Target, a Knr4/Smi1-like domain-containing protein from Actinomycetes: MNAPASERELRDLEAALGQSLPRALRELLLVSDGVVDADGTDVVWSAEHIGLTNAEFRGSADFRMLYMPFDALVFFGDNGGGDQFAAVRTPERDDVFVWDHENDSRTWVAARLETYLRGALSRPGEDWYR

Starting antibody Fv: VH: QVQLQESGPGLVKPSETLSLTCTVSGFSVSSSYWKWVRQAPGKGLEWLGVIYGKGRPAYNTPFTSRLTISVDTSKNQFSLKLSSVTAADTAVYYCARIVHLGALHWGQGTLVTVSS VL: EIVLTQSPDFQSVTPKEKVTITCRASQSVSSFLHWYQQKPDQSPKLLIKHASLLQSGIPSRFSGSGSGTDFTLTINSLEAEDAATYYCQQSHAFPETFGQGTKLEIK

Modelled complex:
């Protein structure tokens, strides 16, 4: 368990994203600012990490050149091997998708954050979502 | 500590293919975004292209017909080939890793001269 | 293409003085503006990323500020080893571009 993110940090993050966080993610960050599995993988990033990574995915020319736009997604965690997990925010949904860094695929993983967390934390070091 | 070292011929004849390799130490070539950038003598810096791991590369517009970037995971290297070179392609060539938000960590640089 | 114009092109400075270098973008680059130091016969070294984030291992006398089109690199209490050419770089818009450079010399 990490120390909680502050309400101010989350409001700043939402302002930078131009949208609200998924409710479950927001509530989680108010309890623990990120979640690390038994292998040391950030299965949920800190609020600061979420902010920087989404800014990069949305605003970097390099990502625009390599990939389809990411504006509809909010990334919040990874598998330790380059794949990254996101919630859909346009339209607002609770679903979790995985982005495959090698081929730019966006594949459904779970209906909501709690299901994602059970999968990720019960099988550390595995690509449990495949 | 990530280390990047460019290697390849320092002299290339016009119309031939410039070929460079970047050897990566301290980090897996499959786990980051890699760039080539060049600096012509007395001129500014110019990015050439980018690749993530073994994914598809993307190239700066003037180079799309001449430039190939590829990755060799078994040697932990990535490479540049620039075809049909002219004297205008004479430059110091840098490989680089994207750190955050498009900011770069640079290799040592290697001078390539295009001359008869 | 976004043009980055640095000022000044050259400055001769005295140790321990405060030095300010500016970078102006022809269009907004949000905060996707980075600063590098390049000494003769060396590759560029990252100082500041994303307008204001100090890179690990860089002395705290370096700082960056700005967003949109106007950016500043500040060296508080210049040291002799800071003599170099400084470049800004934007990573917001294709194609990515660099400023023309600012050369600092020690008096």

The site is largely helical, comprising target L52, T53, A55, E56 and the stretch from G59 to Y67, together with strand and loop residues W99 and H101 to D104. Antibody residues are marked heavy or light, and numbering is sequential along each chain. All structures and binding outcomes here are computed, and none has been measured. Each step edits the incumbent, the best design so far.

Step 1, heavy K35E, is predicted to be very harmful, and the starting design remains the incumbent. Heavy K35, in CDR-H1, forms a salt bridge with target D62. The variant cannot be placed reliably on the target, but a glutamate here would presumably turn that attraction into repulsion.

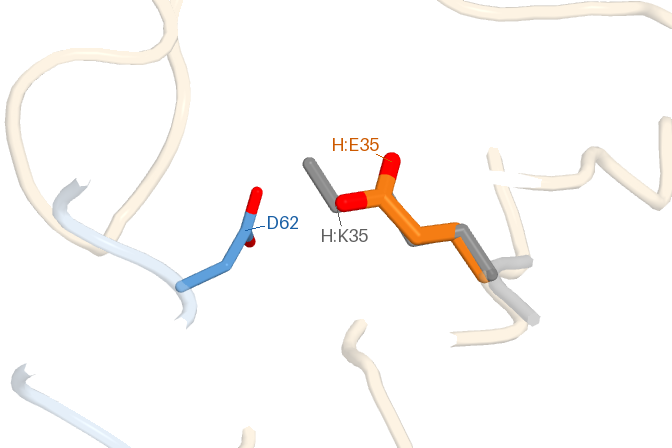
Heavy K35E overlaid on the incumbent's pose near target D62, with the old side chain gray, the new one orange and the target blue. Here and below, any dashes link polar atoms that lie close in one sampled model; only those that persist from model to model count as bonds in the text.

Step 2, light H92W + F94E, gives a large predicted loss and is dropped. In CDR-L3, light H92 hydrogen-bonds to the backbone of target G59 and, through its own backbone, to target R64, while light F94 rests on target M65. The new contacts are uncertain. Tryptophan may crowd the helix, and glutamate is a poor partner for methionine, but the effects cannot be separated.

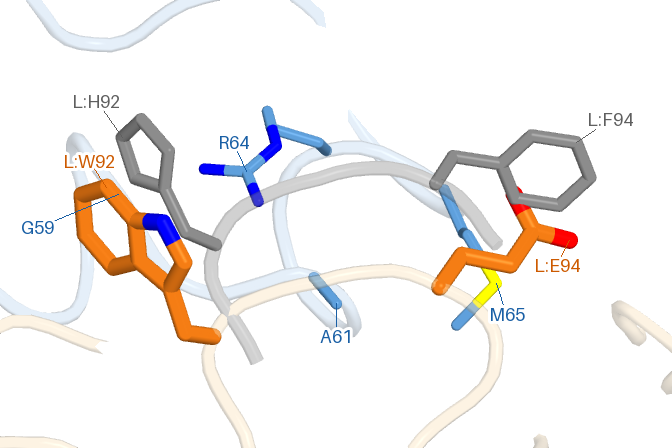
Light H92W + F94E with target G59, A61, R64 and M65.

In step 3, heavy I98L, predicted binding is improved, and the variant becomes the incumbent. Both residues at this CDR-H3 position lie against target D62, so the contacts do not explain the gain. Moving the side-chain branch away from the backbone may ease the local fit.

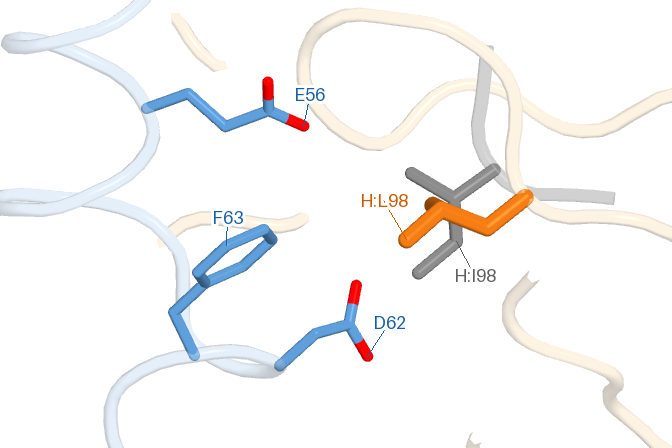
Heavy I98L with target E56, D62 and F63.

Step 4, heavy Y52K + light F32V, is expected to yield a much weaker binder and is not kept. Heavy Y52, in CDR-H2, packs against and hydrogen-bonds to target H101. Light F32, in CDR-L1, covers target A55, E56, G59 and S60. No dependable pose emerges, and the loss of either broad aromatic surface could be responsible.

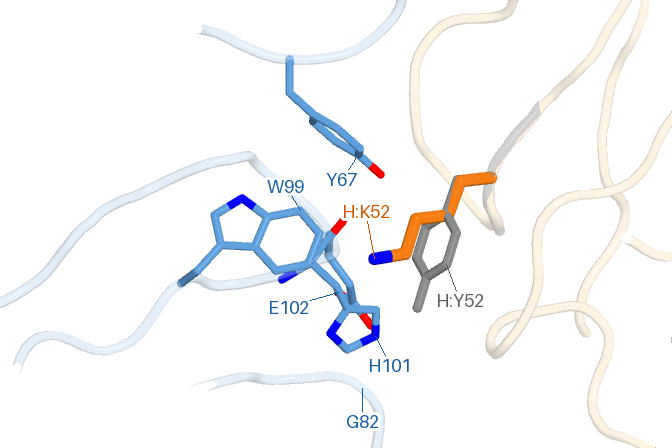
Heavy Y52K overlaid on the incumbent's pose near target Y67, W99, H101 and E102.

With heavy G102M + light S91H in step 5, predicted affinity is far lower, so the incumbent stands. Heavy G102 only grazes target E56 and D62, and light S91 shares a backbone-to-backbone hydrogen bond with target A61. The variant's binding mode is unresolved. Both edits enlarge small residues near the target, where room may be scarce.

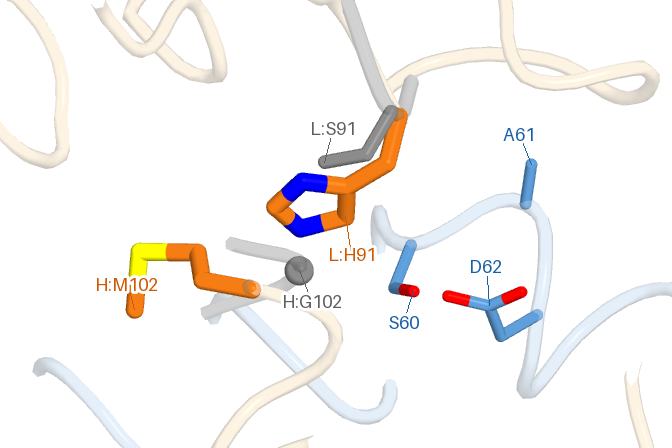
Heavy G102M + light S91H overlaid on the incumbent's pose near target S60, A61 and D62.

Step 6, heavy Y33W + L101R, brings a large predicted loss and is discarded. Heavy Y33 nestles among target F63, L66 and Y67 and hydrogen-bonds to the last. Heavy L101 touches target L52, and its backbone bonds to target E56. Without a trustworthy pose, the cause is conjectural: tryptophan adds bulk and lacks the hydroxyl, while arginine brings charge to a nonpolar contact.

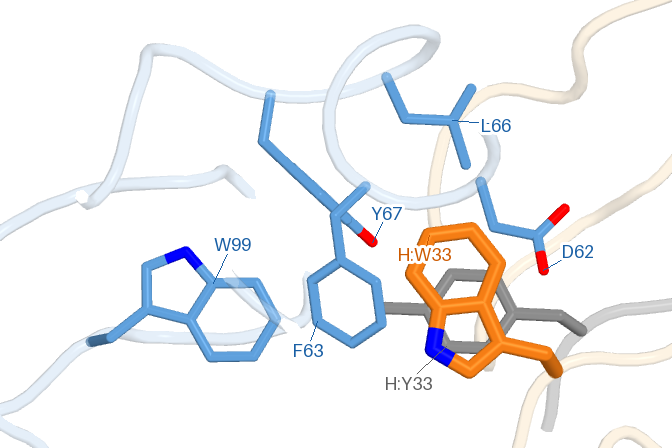
Heavy Y33W with target D62, F63, L66, Y67 and W99.

Step 7, light H92Q, is predicted to be harmful, and histidine stays. Glutamine retains the main-chain hydrogen bond to target R64 but loses the side-chain bond to the backbone of target G59. The rigid imidazole probably presents its polar group there better than a flexible amide does.

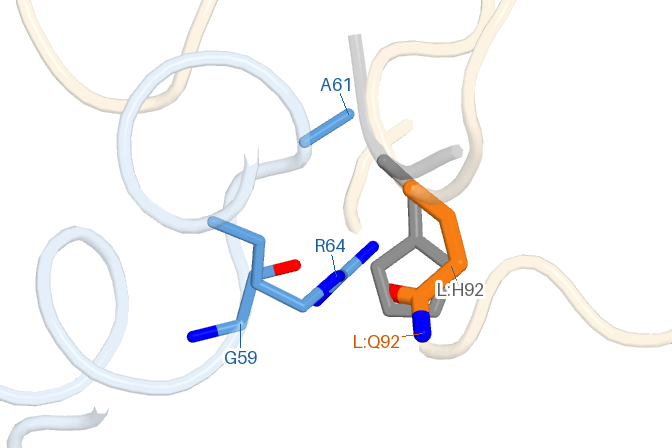
Light H92Q with target G59, A61 and R64.

Step 8, heavy Y52L + light A93V, is a predicted gain, and both edits are carried forward. Heavy L52 gives up the hydrogen bond to target H101 but still packs there and now also meets target Y67. Light A93 brushes target A61 and R64, whereas valine brushes only the former. Leucine's nonpolar fit against the target's rings is a plausible cause, although this step isolates neither edit.

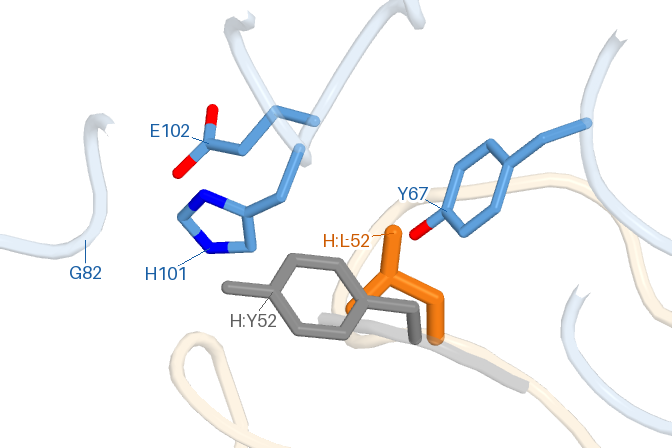
Heavy Y52L with target Y67, G82, H101 and E102.

In step 9, light H92Q + F94L, predicted binding is sharply reduced, and the pair is rejected. Light Q92 loses the hydrogen bond and packing with target G59, while light L94 contacts target A61 as well as M65. Elsewhere, heavy V50 reaches target M65 and heavy K54 forms a salt bridge with target E102, but heavy L52 leaves target Y67. The loss exceeds that of light H92Q alone, which hints that the phenylalanine matters, though the incumbent has since changed.

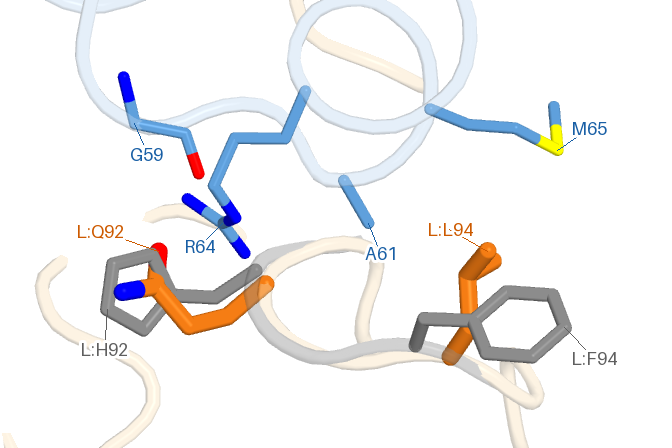
Light H92Q + F94L with target G59, A61, R64 and M65.

For step 10, light S91P + E96N, predicted affinity is lower, and the incumbent holds. Light P91 preserves the backbone bond to target A61, and light N96 replaces a like-charge approach to target D62 with a hydrogen bond. These contacts look favorable and do not account for the result. Proline may strain the loop, or the glutamate may have a role within the antibody.

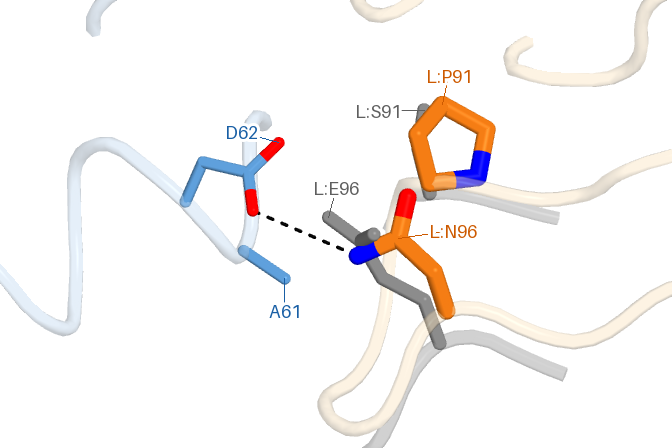
Light S91P + E96N with target A61 and D62.

Step 11, heavy Y59L, leaves predicted binding essentially unchanged and is not adopted. Neither side chain at this CDR-H2 position makes a lasting contact with the target, consistent with the neutral result.

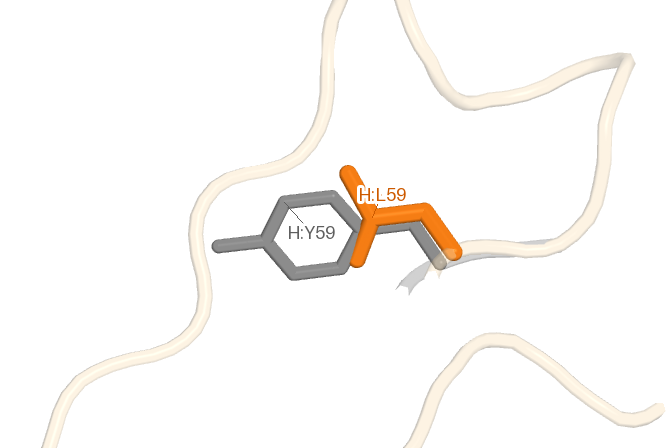
Heavy Y59L, with no target residue near enough to draw.

Step 12, heavy K35H + P57T, is predicted to be helpful and supplies the new incumbent. Heavy H35 hydrogen-bonds to target D62 in place of the salt bridge, and heavy T57 skims target L66, where proline had no steady contact. Heavy L101 also picks up target A55, while heavy L98 loses its packing against target D62. A salt bridge thus appears dispensable, but neither edit can be credited alone.

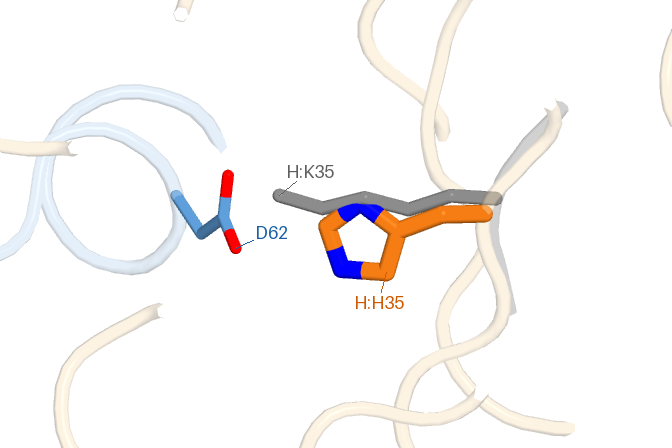
Heavy K35H with target D62.

Step 13, heavy L101I + light E96K, is expected to produce a far weaker binder and is set aside. Heavy L101 spans target L52, A55 and E56, and light E96 sits near target D62. The variant has no credible pose, even though lysine seems to complement that aspartate. Isoleucine may fit the helix poorly, or the long cationic side chain may disturb its antibody neighbors.

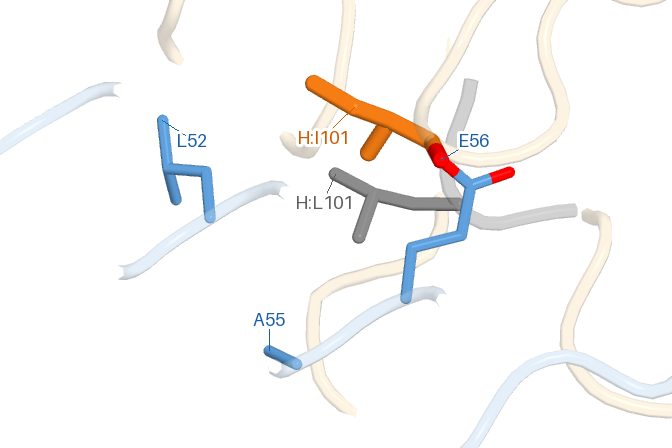
Heavy L101I with target L52, A55 and E56.

Step 14, the reversion heavy L52Y, causes a large predicted loss, so leucine remains. Tyrosine recovers the hydrogen bond to target H101 but no longer packs against target Y67. Heavy R56 gains contact with that residue, and heavy A58 parts from target M65. This single edit supports leucine in this background, probably because its fit outweighs the hydrogen bond.

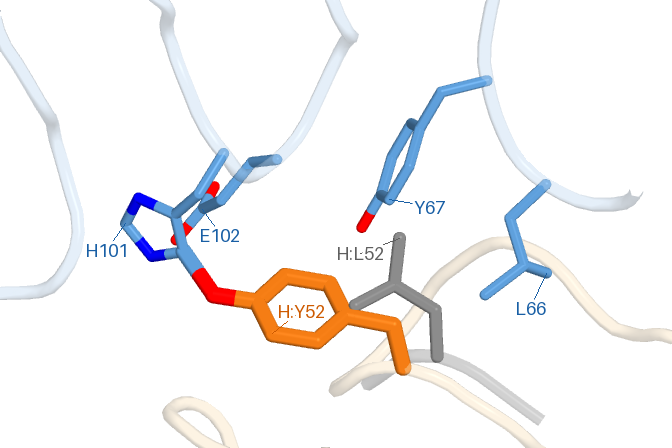
Heavy L52Y with target L66, Y67, H101 and E102.

In step 15, heavy Y33H + L52Y, predicted binding is greatly reduced, and neither edit is retained. Both original residues contact target Y67, and the variant cannot be positioned with confidence. Histidine may cover target F63 and L66 less well, but heavy L52Y is already costly alone, so the histidine's share is unknown.

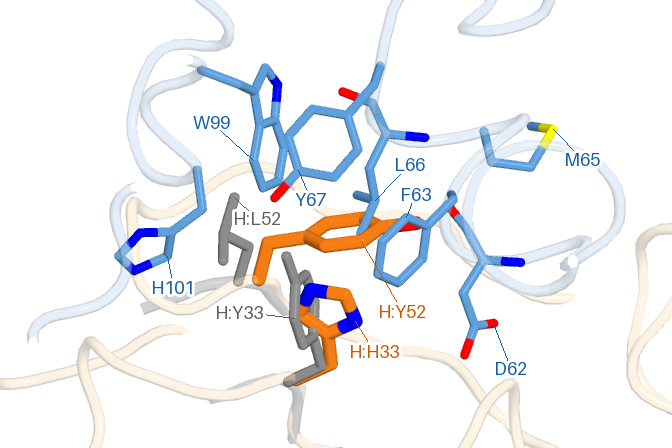
Heavy Y33H + L52Y overlaid on the incumbent's pose near target F63, L66, Y67 and H101.

Step 16, heavy T57L, is predicted to be very harmful, and threonine is kept. Either residue makes only glancing contact with target L66. However, heavy A58 loses target M65, heavy L101 loses target A55 and light L53 loses target L52, while heavy R56 and L98 gain target Y67 and D62, respectively. Such scattered changes suggest that an altered CDR-H2 shifts how the antibody sits.

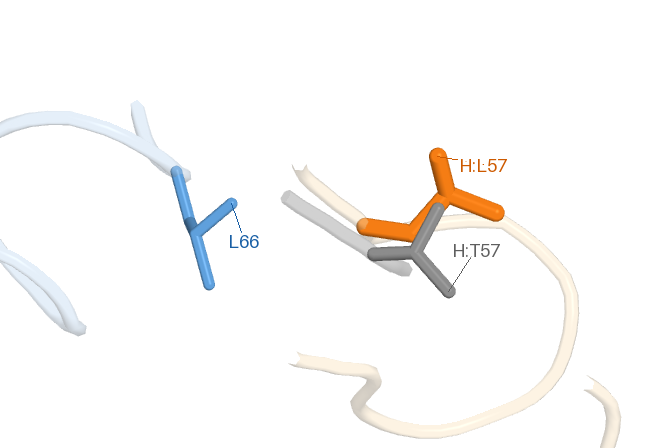
Heavy T57L with target L66.

The best design overall is that of step 12, carrying heavy K35H + Y52L + P57T + I98L and light A93V. It is expected to be a much stronger binder than the start, and its interface is modelled with moderate confidence.

Its sequence: VH: QVQLQESGPGLVKPSETLSLTCTVSGFSVSSSYWHWVRQAPGKGLEWLGVILGKGRTAYNTPFTSRLTISVDTSKNQFSLKLSSVTAADTAVYYCARLVHLGALHWGQGTLVTVSS VL: EIVLTQSPDFQSVTPKEKVTITCRASQSVSSFLHWYQQKPDQSPKLLIKHASLLQSGIPSRFSGSGSGTDFTLTINSLEAEDAATYYCQQSHVFPETFGQGTKLEIK

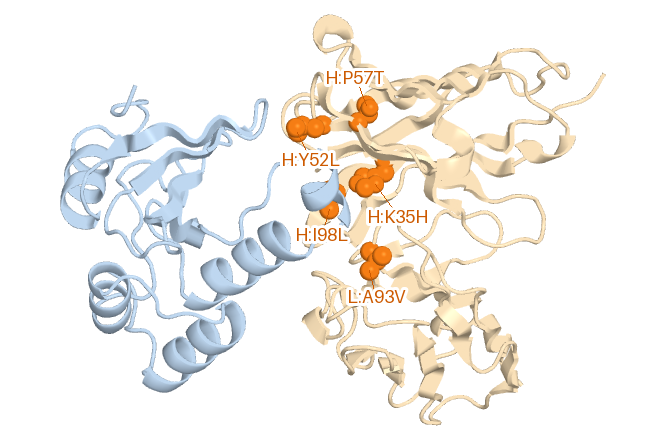
The final complex, with the target pale blue, the antibody pale orange and side chains that differ from the start as orange spheres.

The predictions favor a binder that covers this target's nonpolar surfaces with closely fitting side chains. Target F63, L66 and Y67 take a tyrosine at heavy 33, and target Y67 and H101 a leucine at heavy 52. Along the helical stretch, leucine at heavy 101 and phenylalanine at light 32 cover target A55 and E56, and phenylalanine at light 94 meets target M65. Of these positions, only heavy 52 is tested alone. The favored polar partners are histidine at light 92 for the backbone of target G59, and histidine at heavy 35, alongside threonine at heavy 57, for target D62. Leucine is preferred to isoleucine at heavy 98.

The predictions disfavor glutamate at heavy 35, tyrosine at heavy 52, leucine at heavy 57 and glutamine at light 92, as well as enlarging heavy G102 and light S91 together. Both paired edits that remove light E96 are predicted losses, so its apparent charge conflict with target D62 is not sufficient reason to replace it.